The target is an isomerase from the Patescibacteria group, possibly a single domain of it.

Target sequence: MNKEKIFKNHRAEPYFTFVKKGIKTVEGRLNKGKYKEIQPKDHIVVFNNEETESFEVVVVGVRNYFSFKELLEKEGLKKVLPNAETLEEGSNIYREFYSEEDEKNFGVVAIEVEVVK

Starting nanobody, numbered sequentially along the chain: QVQLVESGGGSVQAGGSLRLSCAASGSTIRIKLGGWFRQAPGKEREGVAALNSALGTTYYADSVKGRFTVSLDNAKNTVYLQMNSLKPEDTALYYCAADVDGMGGGRYEDDYDYWGQGTQVTVSA

This is the structural model for those sequences.
């Protein structure tokens, strides 16, 4: 790409605050839609779900994995899910948000970010 | 390619009810986020209702709160909108939206990767 892109997404608490404060530096997502297009140096405007607050991050890394468990293991549990104490707990949290079938079908992507400003 | 198909639209007198349905064709996805949007002539499309099954949360626009109910049937992988006490102001083209990502709120169009073509709802005085 010759030009950096700006993406928009929404995030529920507590993860909105974790990213905003720089505690959570890695996002794990299904490798589909816009997440297949995000590249280093792209920007993301992160909104809370009510759109009463937002902040901007820059993408500093993008890495693909076969599963959220592998992602958590390779990226570091606390960088991804600061509120989880074990890999098993972290995997169970991701299972709440994404089905096992979609995880297998799409694969997963780790998106490493830094808050701008 | 996954396509959403709405059904249940039509014409009804004010005070009446309609139930919209939305199912994914080619069904290799599991809906975690289901939403409904509407567009009246000459107006911008607006969010009406959403359900996030992962968070257990719902959203309703103020104009429909208490009258509309969004639901998801996991077994059928189908999103519904029950519309009661319909008013002429509810007349619009209604779009189903869905996503497999349970992290979004569902209020906004960019929460959704999958969209239906829309079904017309007309409420006469």
């Amino acid at each position: 790409m010759n030009k950096e892109k700006i993406f928009k997404n929404h995030r529920a608490e507590p993860y909105f605050t974790f990213v905003k404060k720089g505690i959570k530096t890695v996002e794990g997502r299904l490798n589909k839609g816009k997440y297949k297009e995000i590249q280093p140096k792209d920007h993301i405007v992160v909104f809370n779900n009510e759109e009463t607050e937002s902040f901007e991050v820059v993408v500093v890394g993008v890495r693909n994995y076969f599963s959220f468990k592998e992602l958590l293991e390779k990226e570091g549990l606390k960088k991804v899910l600061p509120n989880a104490e074990t890999l098993e707990e972290g995997s169970n949290i991701y299972r709440e948000f994404y089905s096992e079938e979609d995880e297998k079908n799409f694969g997963v992507v780790a998106i490493e970010v830094e808050v701008v400003k | 390619q996954v396509q959403l198909v709405e059904s249940g639209g039509g014409s009804v007198q004010a005070g009446g009810s309609l139930r919209l349905s939305c199912a994914a064709s080619g069904s290799t996805i599991r809906i975690k986020l289901g939403g409904w949007f509407r567009q009246a002539p000459g107006k911008e499309r607006e969010g009406v209702a959403a359900l996030n099954s992962a968070l257990g949360t719902t959203y309703y626009a103020d104009s429909v709160k208490g009258r509309f109910t969004v639901s998801l049937d996991n077994a059928k992988n189908t999103v519904y909108l029950q519309m009661n006490s319909l008013k002429p102001e509810d007349t619009a083209l209604y779009y189903c939206a869905a996503d497999v990502d349970g992290m979004g709120g569902g209020r906004y169009e960019d929460d959704y990767d999958y969209w239906g073509q829309g079904t017309q709802v007309t409420v006469s005085a």

Every structure and every effect on binding described here comes from computation, not experiment.

Trial 1 makes M103W and G106F in CDR3, and the variant shows improved predicted binding. The binder's Met103 lay against the target's Tyr15, Arg29, Phe97 and Tyr98. Trp103 keeps these neighbours, reaches Leu81 and Tyr94, and hydrogen-bonds to Tyr98 and, backbone to backbone, to Ala12. The broad indole probably fills this largely aromatic pocket better. The binder's Phe106 only grazes target Asn49, although its share of the gain is not isolated. This variant becomes the parent, the design on which further substitutions are made.

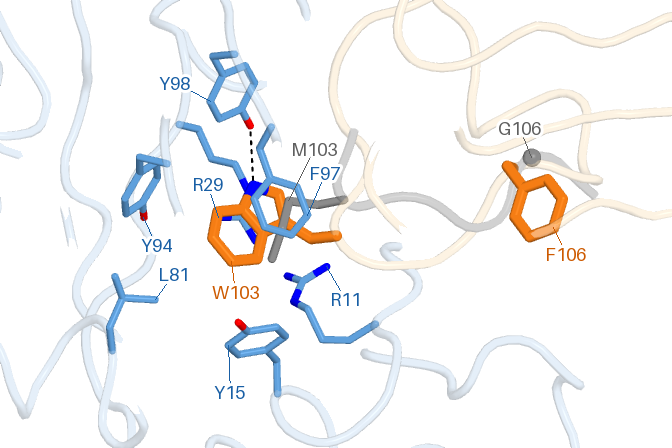
M103W and G106F near target Tyr15, Arg29, Tyr94, Phe97 and Tyr98, with old side chains gray, new ones orange and target residues blue. These views use one predicted model apiece and draw its polar contacts as dashes; a bond that most other predictions lack is treated as absent in the text.

Trial 2 combines L55R in CDR2 with G102A and D111E in CDR3, and the binder's predicted hold is weaker. Arg55 rests on target Phe97 as the leucine did, Ala102 now meets that ring too, and Glu111 keeps the hydrogen bond to target His10. However, the binder's Lys32 loses its contacts with target Glu96 and Phe97. The added bulk may unsettle the fit around Phe97. The parent stays.

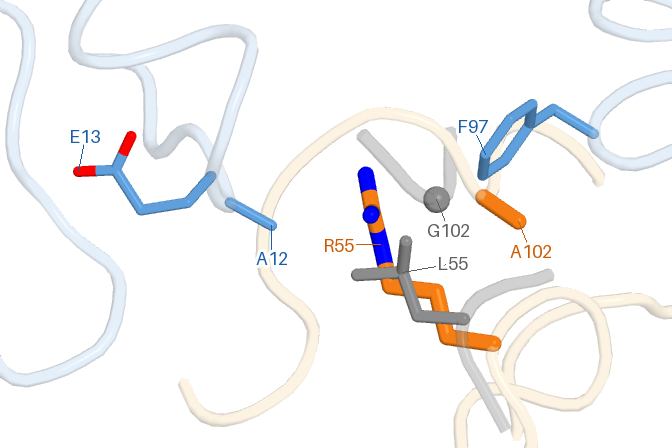
L55R and G102A with target Ala12, Glu13 and Phe97.

Trial 3 makes T28G in CDR1 with A54I and L55R in CDR2. Per the model, binding moves sharply downward from the parent. Ile54 keeps alanine's contact with target Phe97, but Arg55 finds no steady partner and Gly28 gives up threonine's faint contacts. The binder's Arg30 also lets go of target Ser99 and Asp102. A loosened CDR1 could account for the drop, and the set is discarded.

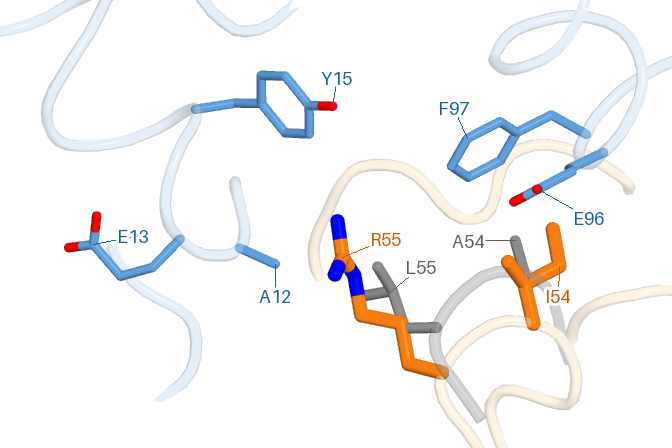
L55R and A54I with target Ala12, Glu13, Tyr15, Glu96 and Phe97.

Trial 4 sets K32T in CDR1 and W103E against the parent, and the predicted advantage goes to the parent by a wide margin. The short Thr32 loses lysine's hydrogen bond to the backbone of target Glu96. Glu103 forms salt bridges with target Arg11 and Arg29, but sits near the like-charged Glu27 and abandons Tyr15, Leu81 and Tyr94. The new ion pairs seem a poor exchange for a buried aromatic ring.

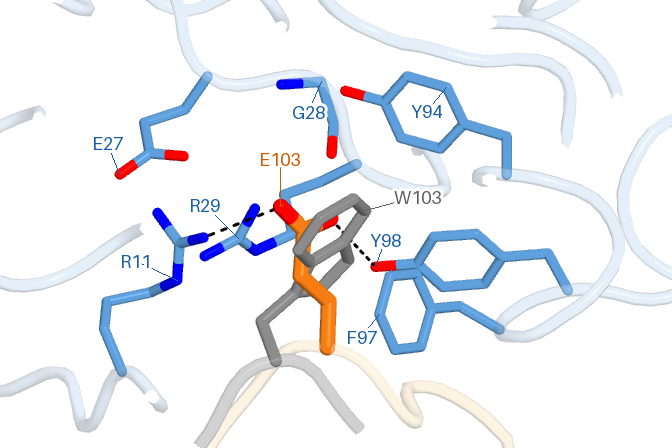
W103E among target Arg11, Glu27, Arg29, Tyr94, Phe97 and Tyr98.

Trial 5 pairs I29Y in CDR1 with G102A, and the bottom line is poorer predicted binding. Tyr29 trades isoleucine's nonpolar contact with target Phe106 for a backbone hydrogen bond to target Asp102. Ala102 again leans on target Phe97, while the neighbouring binder Asp101 loses its hydrogen bond to target Tyr98. Either loss could matter, and neither substitution is kept.

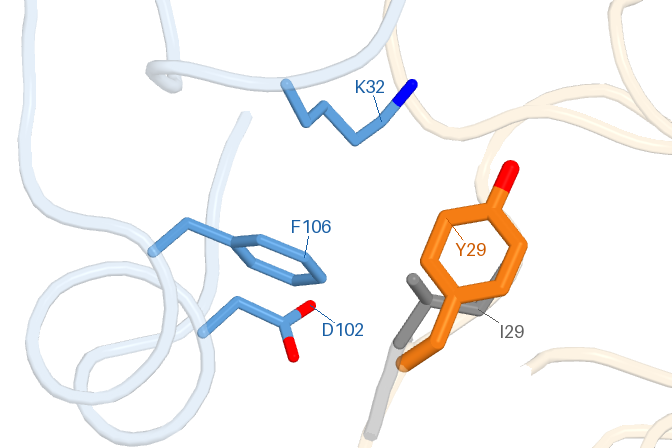
I29Y beside target Lys32, Asp102 and Phe106.

Trial 6 makes W103Y and G105K, and predicted affinity falls steeply. Tyr103 retains target Arg29, Phe97 and Tyr98, but lacks tryptophan's wider reach and hydrogen bonds. Lys105 gives up glycine's backbone bond to target Asn49 and lands against Tyr35, close to the target's positive Lys32. The whole pose shifts, and binder Ile29 and Arg30 lose their contacts. A less well filled pocket and charge repulsion may both contribute. The parent stands.

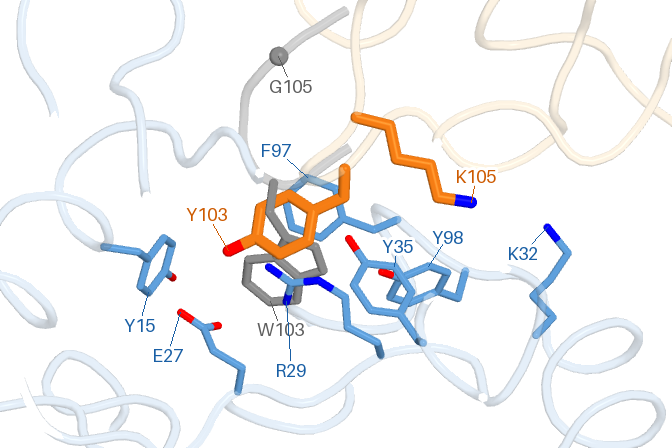
W103Y and G105K with target Tyr15, Arg29, Lys32, Tyr35, Phe97 and Tyr98.

In trial 7, the variant with G104R and D113N in CDR3 shows greatly reduced predicted binding and is dropped. It cannot be placed reliably on the target, so only the old contacts offer clues. The binder's Gly104 bonded through its backbone to target Asn49, and Asp113 formed a salt bridge with target Lys32. Arginine may crowd the loop, while neutral asparagine cannot supply the charge.

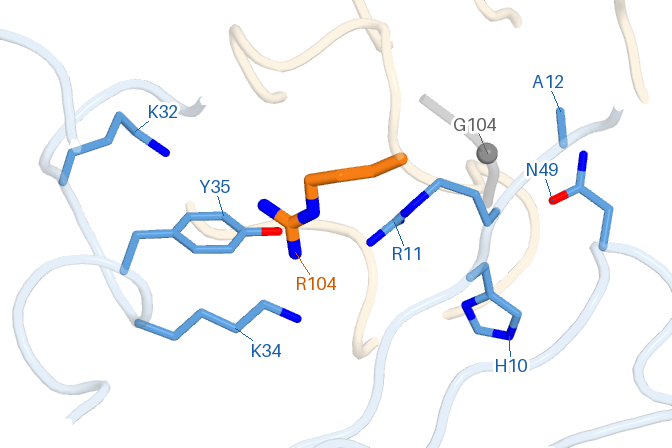
G104R, laid onto the parent's pose, near target His10, Arg11, Ala12, Tyr35 and Asn49.

With G105S and Y114R, both in CDR3, the predicted hold in trial 8 is much weaker, and the parent remains. Again the model settles on no dependable pose. In the parent, Gly105 hydrogen-bonds to target Asn49 and Tyr114 lies along target Lys32. Even serine may hinder a turn suited to glycine, and arginine would put a positive charge beside that lysine.

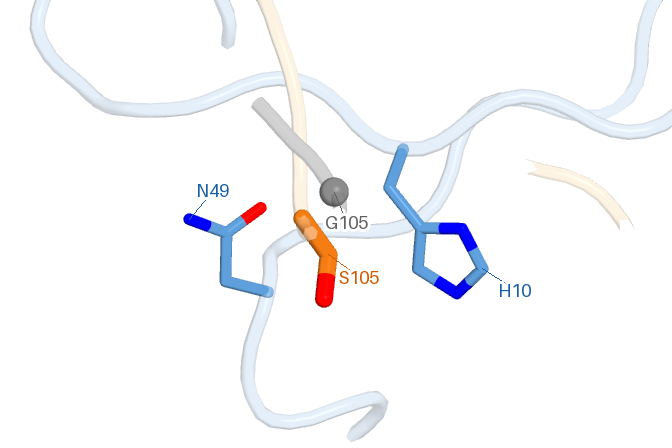
G105S next to target His10 and Asn49.

Trial 9 makes D110N and D113N in CDR3, and modelled binding moves far below the parent's. The binder's Asp110 and Asp113 formed salt bridges with target Lys8 and Lys32, respectively, whereas the asparagines merely brush the surface. Because the amides keep nearly the same shape, the result points to negative charge as what this lysine-rich stretch favors, without separating the positions. Both aspartates stay.

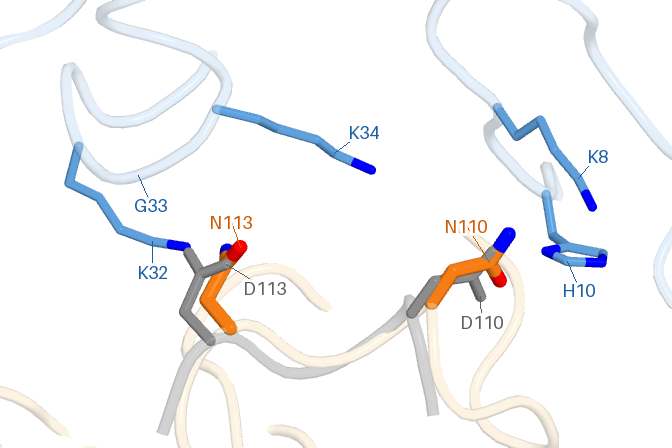
D110N and D113N facing target Lys8, His10, Lys32 and Lys34.

Trial 10 compares R30S in CDR1, W103V and D111S with the parent, which keeps a large predicted advantage. The variant's placement is too uncertain to read. The substitutions shrink binder residues that held separate patches: Arg30 at target Ser99 and Asp102, Trp103 in the aromatic pocket, and Asp111 at target His10. Valine probably leaves much of the pocket empty, but the cost cannot be apportioned.

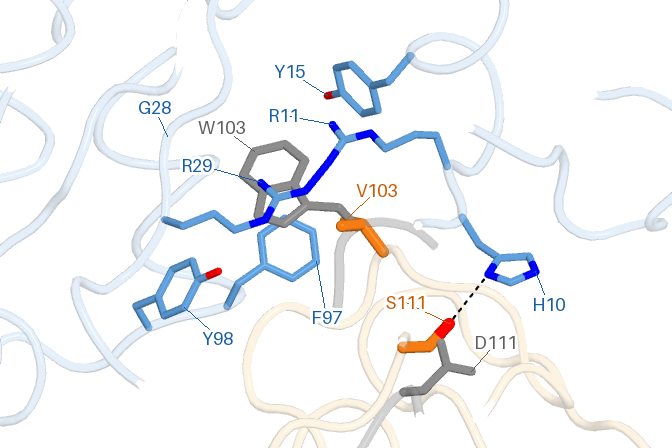
W103V and D111S with target His10, Tyr15, Arg29, Phe97 and Tyr98.

Trial 11 brings together K32T, A54I and, in CDR3, V100S, and the net result is improved predicted binding. Thr32 hardly reaches target Phe97, while Ile54 stays against it. Ser100 keeps target Tyr98 but sheds valine's contacts with Leu30 and Lys32. The binder's Arg30 takes over the hydrogen bond to the backbone of target Glu96, and Leu55 moves from target Phe97 to Ala12. Smaller side chains may let the loops settle, though the contacts do not clearly explain the gain. K32T and A54I each appeared earlier in a losing combination, so context matters. All three substitutions enter the parent.

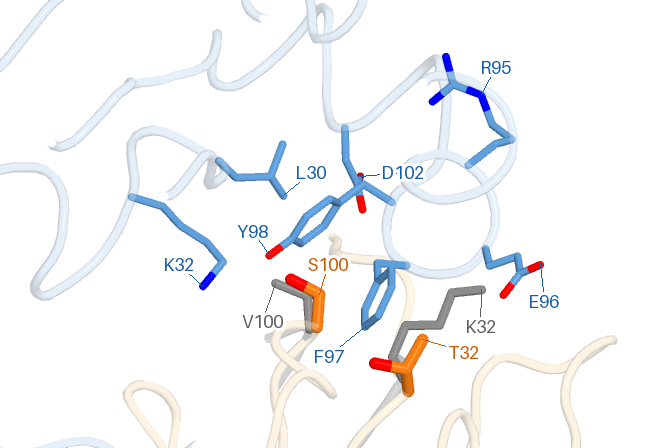
V100S and K32T near target Leu30, Lys32, Glu96, Phe97 and Tyr98.

Trial 12 applies L55R and D111E, under which predicted affinity goes down sharply. Locally both look favorable: Arg55 keeps target Ala12 and bonds to the backbone of Glu13, and Glu111 engages target His10 more extensively. Yet the binder's Asp110 loses its salt bridge to target Lys8, and Gly104 its bond to target Asn49. The longer glutamate may displace its neighbours in CDR3. Neither substitution is retained.

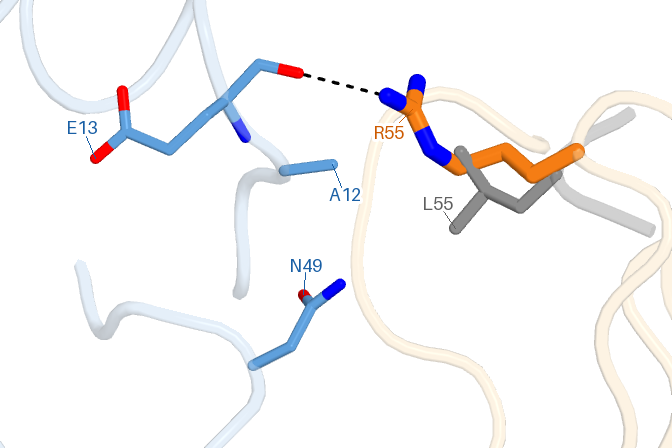
L55R with target Ala12, Glu13 and Asn49.

The T28G and L55R variant of trial 13 shows reduced predicted binding and is set aside. Arg55 again bonds to the backbone of target Glu13. Gly28 still skims target Asp102 but loses threonine's light touch on target Phe106. Such small contact changes do not explain the decline, although glycine could make CDR1 more flexible.

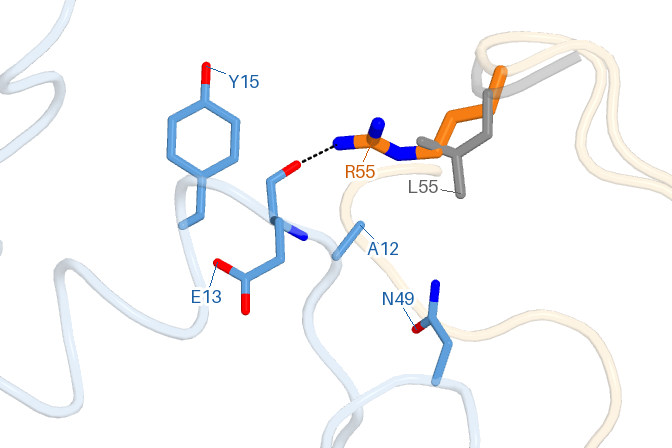
L55R beside target Ala12, Glu13, Tyr15 and Asn49.

In trial 14, S100D and G105V leave the predicted hold far weaker, so the parent is unchanged. No trustworthy pose emerges. Aspartate would put a charge where the binder's Ser100 touches target Tyr98, and branched valine may distort the backbone that bonds to target Asn49. Lysine, serine and valine at binder position 105 have each come with a large loss, suggesting a need for glycine, though none was tried alone.

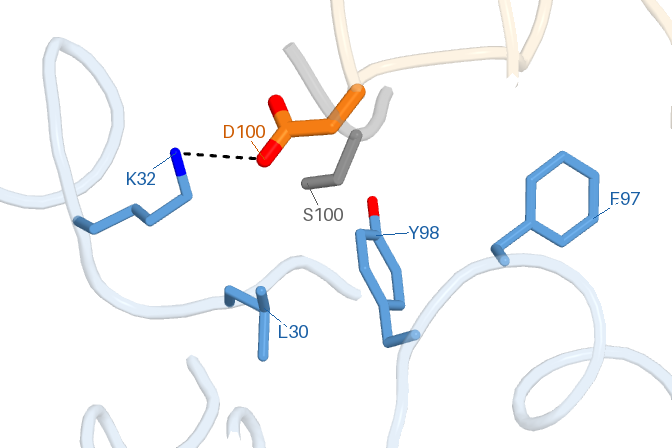
S100D near target Leu30, Lys32, Phe97 and Tyr98.

Trial 15 makes I29F and L55R, and the model moves binding upward from the parent. Phe29 lies against target Lys32 and Phe106 as isoleucine did, and Arg55 adds its bond to the backbone of target Glu13. The binder's Ser100 gains a hydrogen bond to target Lys32, Asp101 loses its salt bridge there, and Asp113 switches its bridge to target Lys34. Since L55R accompanied losses on this same parent, Phe29 is the likelier source of the gain, though it is not isolated. Its ring may suit this patch where the more polar tyrosine lost touch with target Phe106. Both substitutions are carried forward.

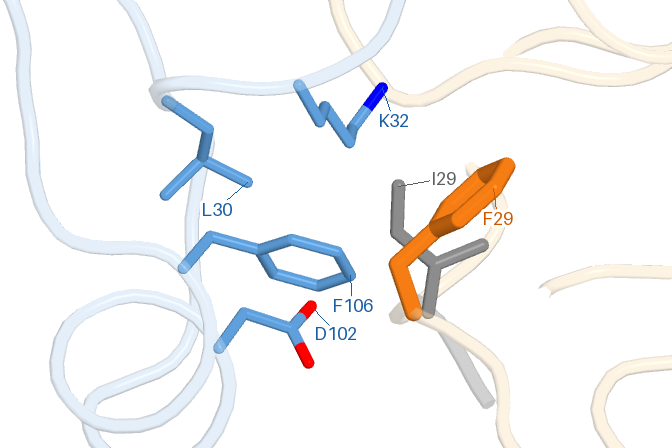
I29F with target Leu30, Lys32, Asp102 and Phe106.

Trial 16 weighs D113Y and Y114R against the parent, and the prediction favors the parent. Tyr113 touches target Lys32 and Gly33 but forfeits aspartate's salt bridge and hydrogen bond with Lys34. Arg114 makes no lasting contact, whereas tyrosine covered target Lys32 and bonded to the backbone of Gly33. The binder's Asp101 regains its bridge to target Lys32, apparently too little to offset a more positive loop facing these lysines.

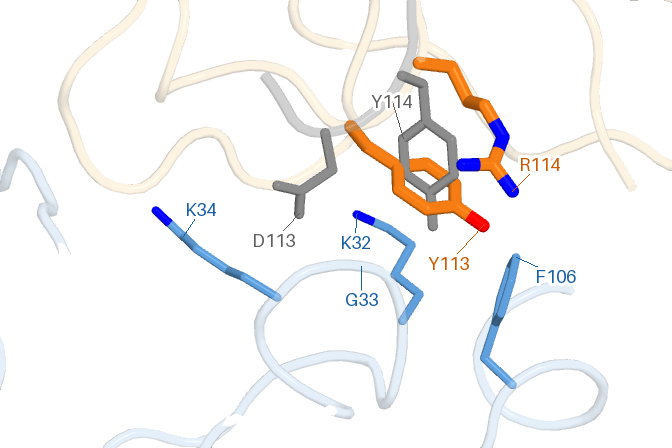
D113Y and Y114R near target Lys32, Gly33, Lys34 and Phe106.

Trial 17 combines T57S in CDR2 with S100V and W103P, and the bottom line is much poorer predicted binding. Binder position 57 has no steady contact either way, and Val100 loses serine's hydrogen bond to target Lys32. Pro103 keeps the backbone bond to target Ala12, but of the pocket's walls it touches only Phe97. The binder's Arg30 also loses its bonds to target Glu96 and Asp102. The emptied pocket is the most plausible cause, and the parent stays.

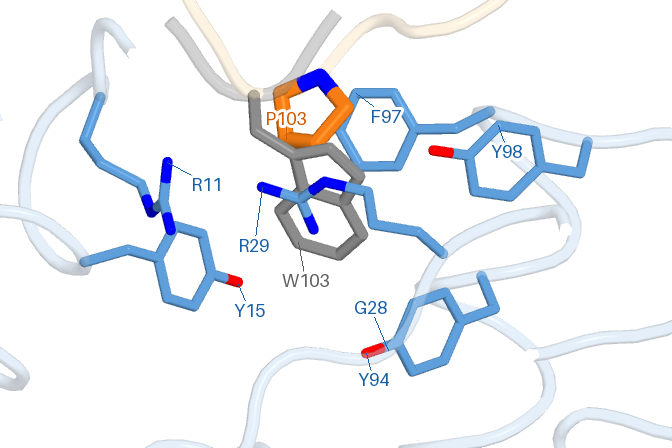
W103P among target Tyr15, Arg29, Tyr94, Phe97 and Tyr98.

The best design overall comes from trial 15 and carries I29F, K32T, A54I, L55R, V100S, M103W and G106F. It is predicted to bind far better than the starting nanobody, and its interface is modelled with confidence.

Final sequence: QVQLVESGGGSVQAGGSLRLSCAASGSTFRITLGGWFRQAPGKEREGVAALNSIRGTTYYADSVKGRFTVSLDNAKNTVYLQMNSLKPEDTALYYCAADSDGWGGFRYEDDYDYWGQGTQVTVSA

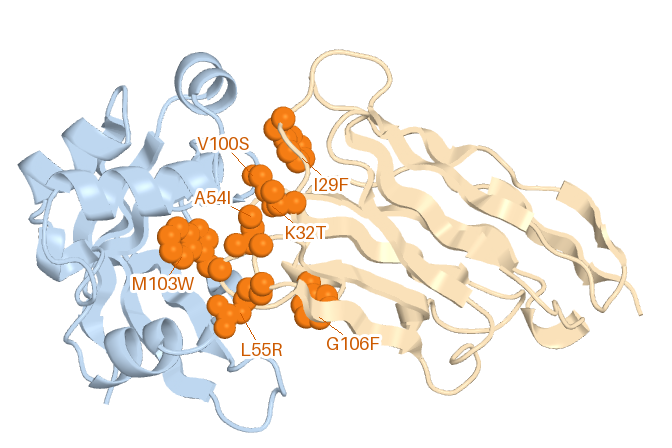
The final complex, with the target pale blue, the binder pale orange and side chains that differ from the start as orange spheres.

Above all, the predictions favor tryptophan at binder position 103, filling the pocket formed by target Tyr15, Arg29, Leu81, Tyr94, Phe97 and Tyr98. They also favor acidic CDR3 side chains: Asp99, Asp110 and Asp113 facing target Lys32, Lys8 and Lys34, respectively, with Asp111 at target His10 and Asp101 at target Tyr98. The binder's Tyr108 covers target His10 and Glu51, and its Tyr114 covers target Lys32.

Around that core, the favored binder has a nonpolar ring at 29 against target Phe106, arginine at 30 near target Glu96 and Asp102, a hydrophobic side chain at 54 against target Phe97, and a small polar one at 100. Arginine at 55 can reach the backbone of target Glu13, but its value depends on the accompanying substitutions.

The predictions argue against smaller or charged residues at binder position 103, side chains on its glycines 102, 104 and 105, and glycine at 28. They also disfavor neutralizing Asp110 and Asp113, lengthening Asp111, and bringing positive charge near the target's lysines. Every substitution was tried in company, so these preferences are inferred from combinations.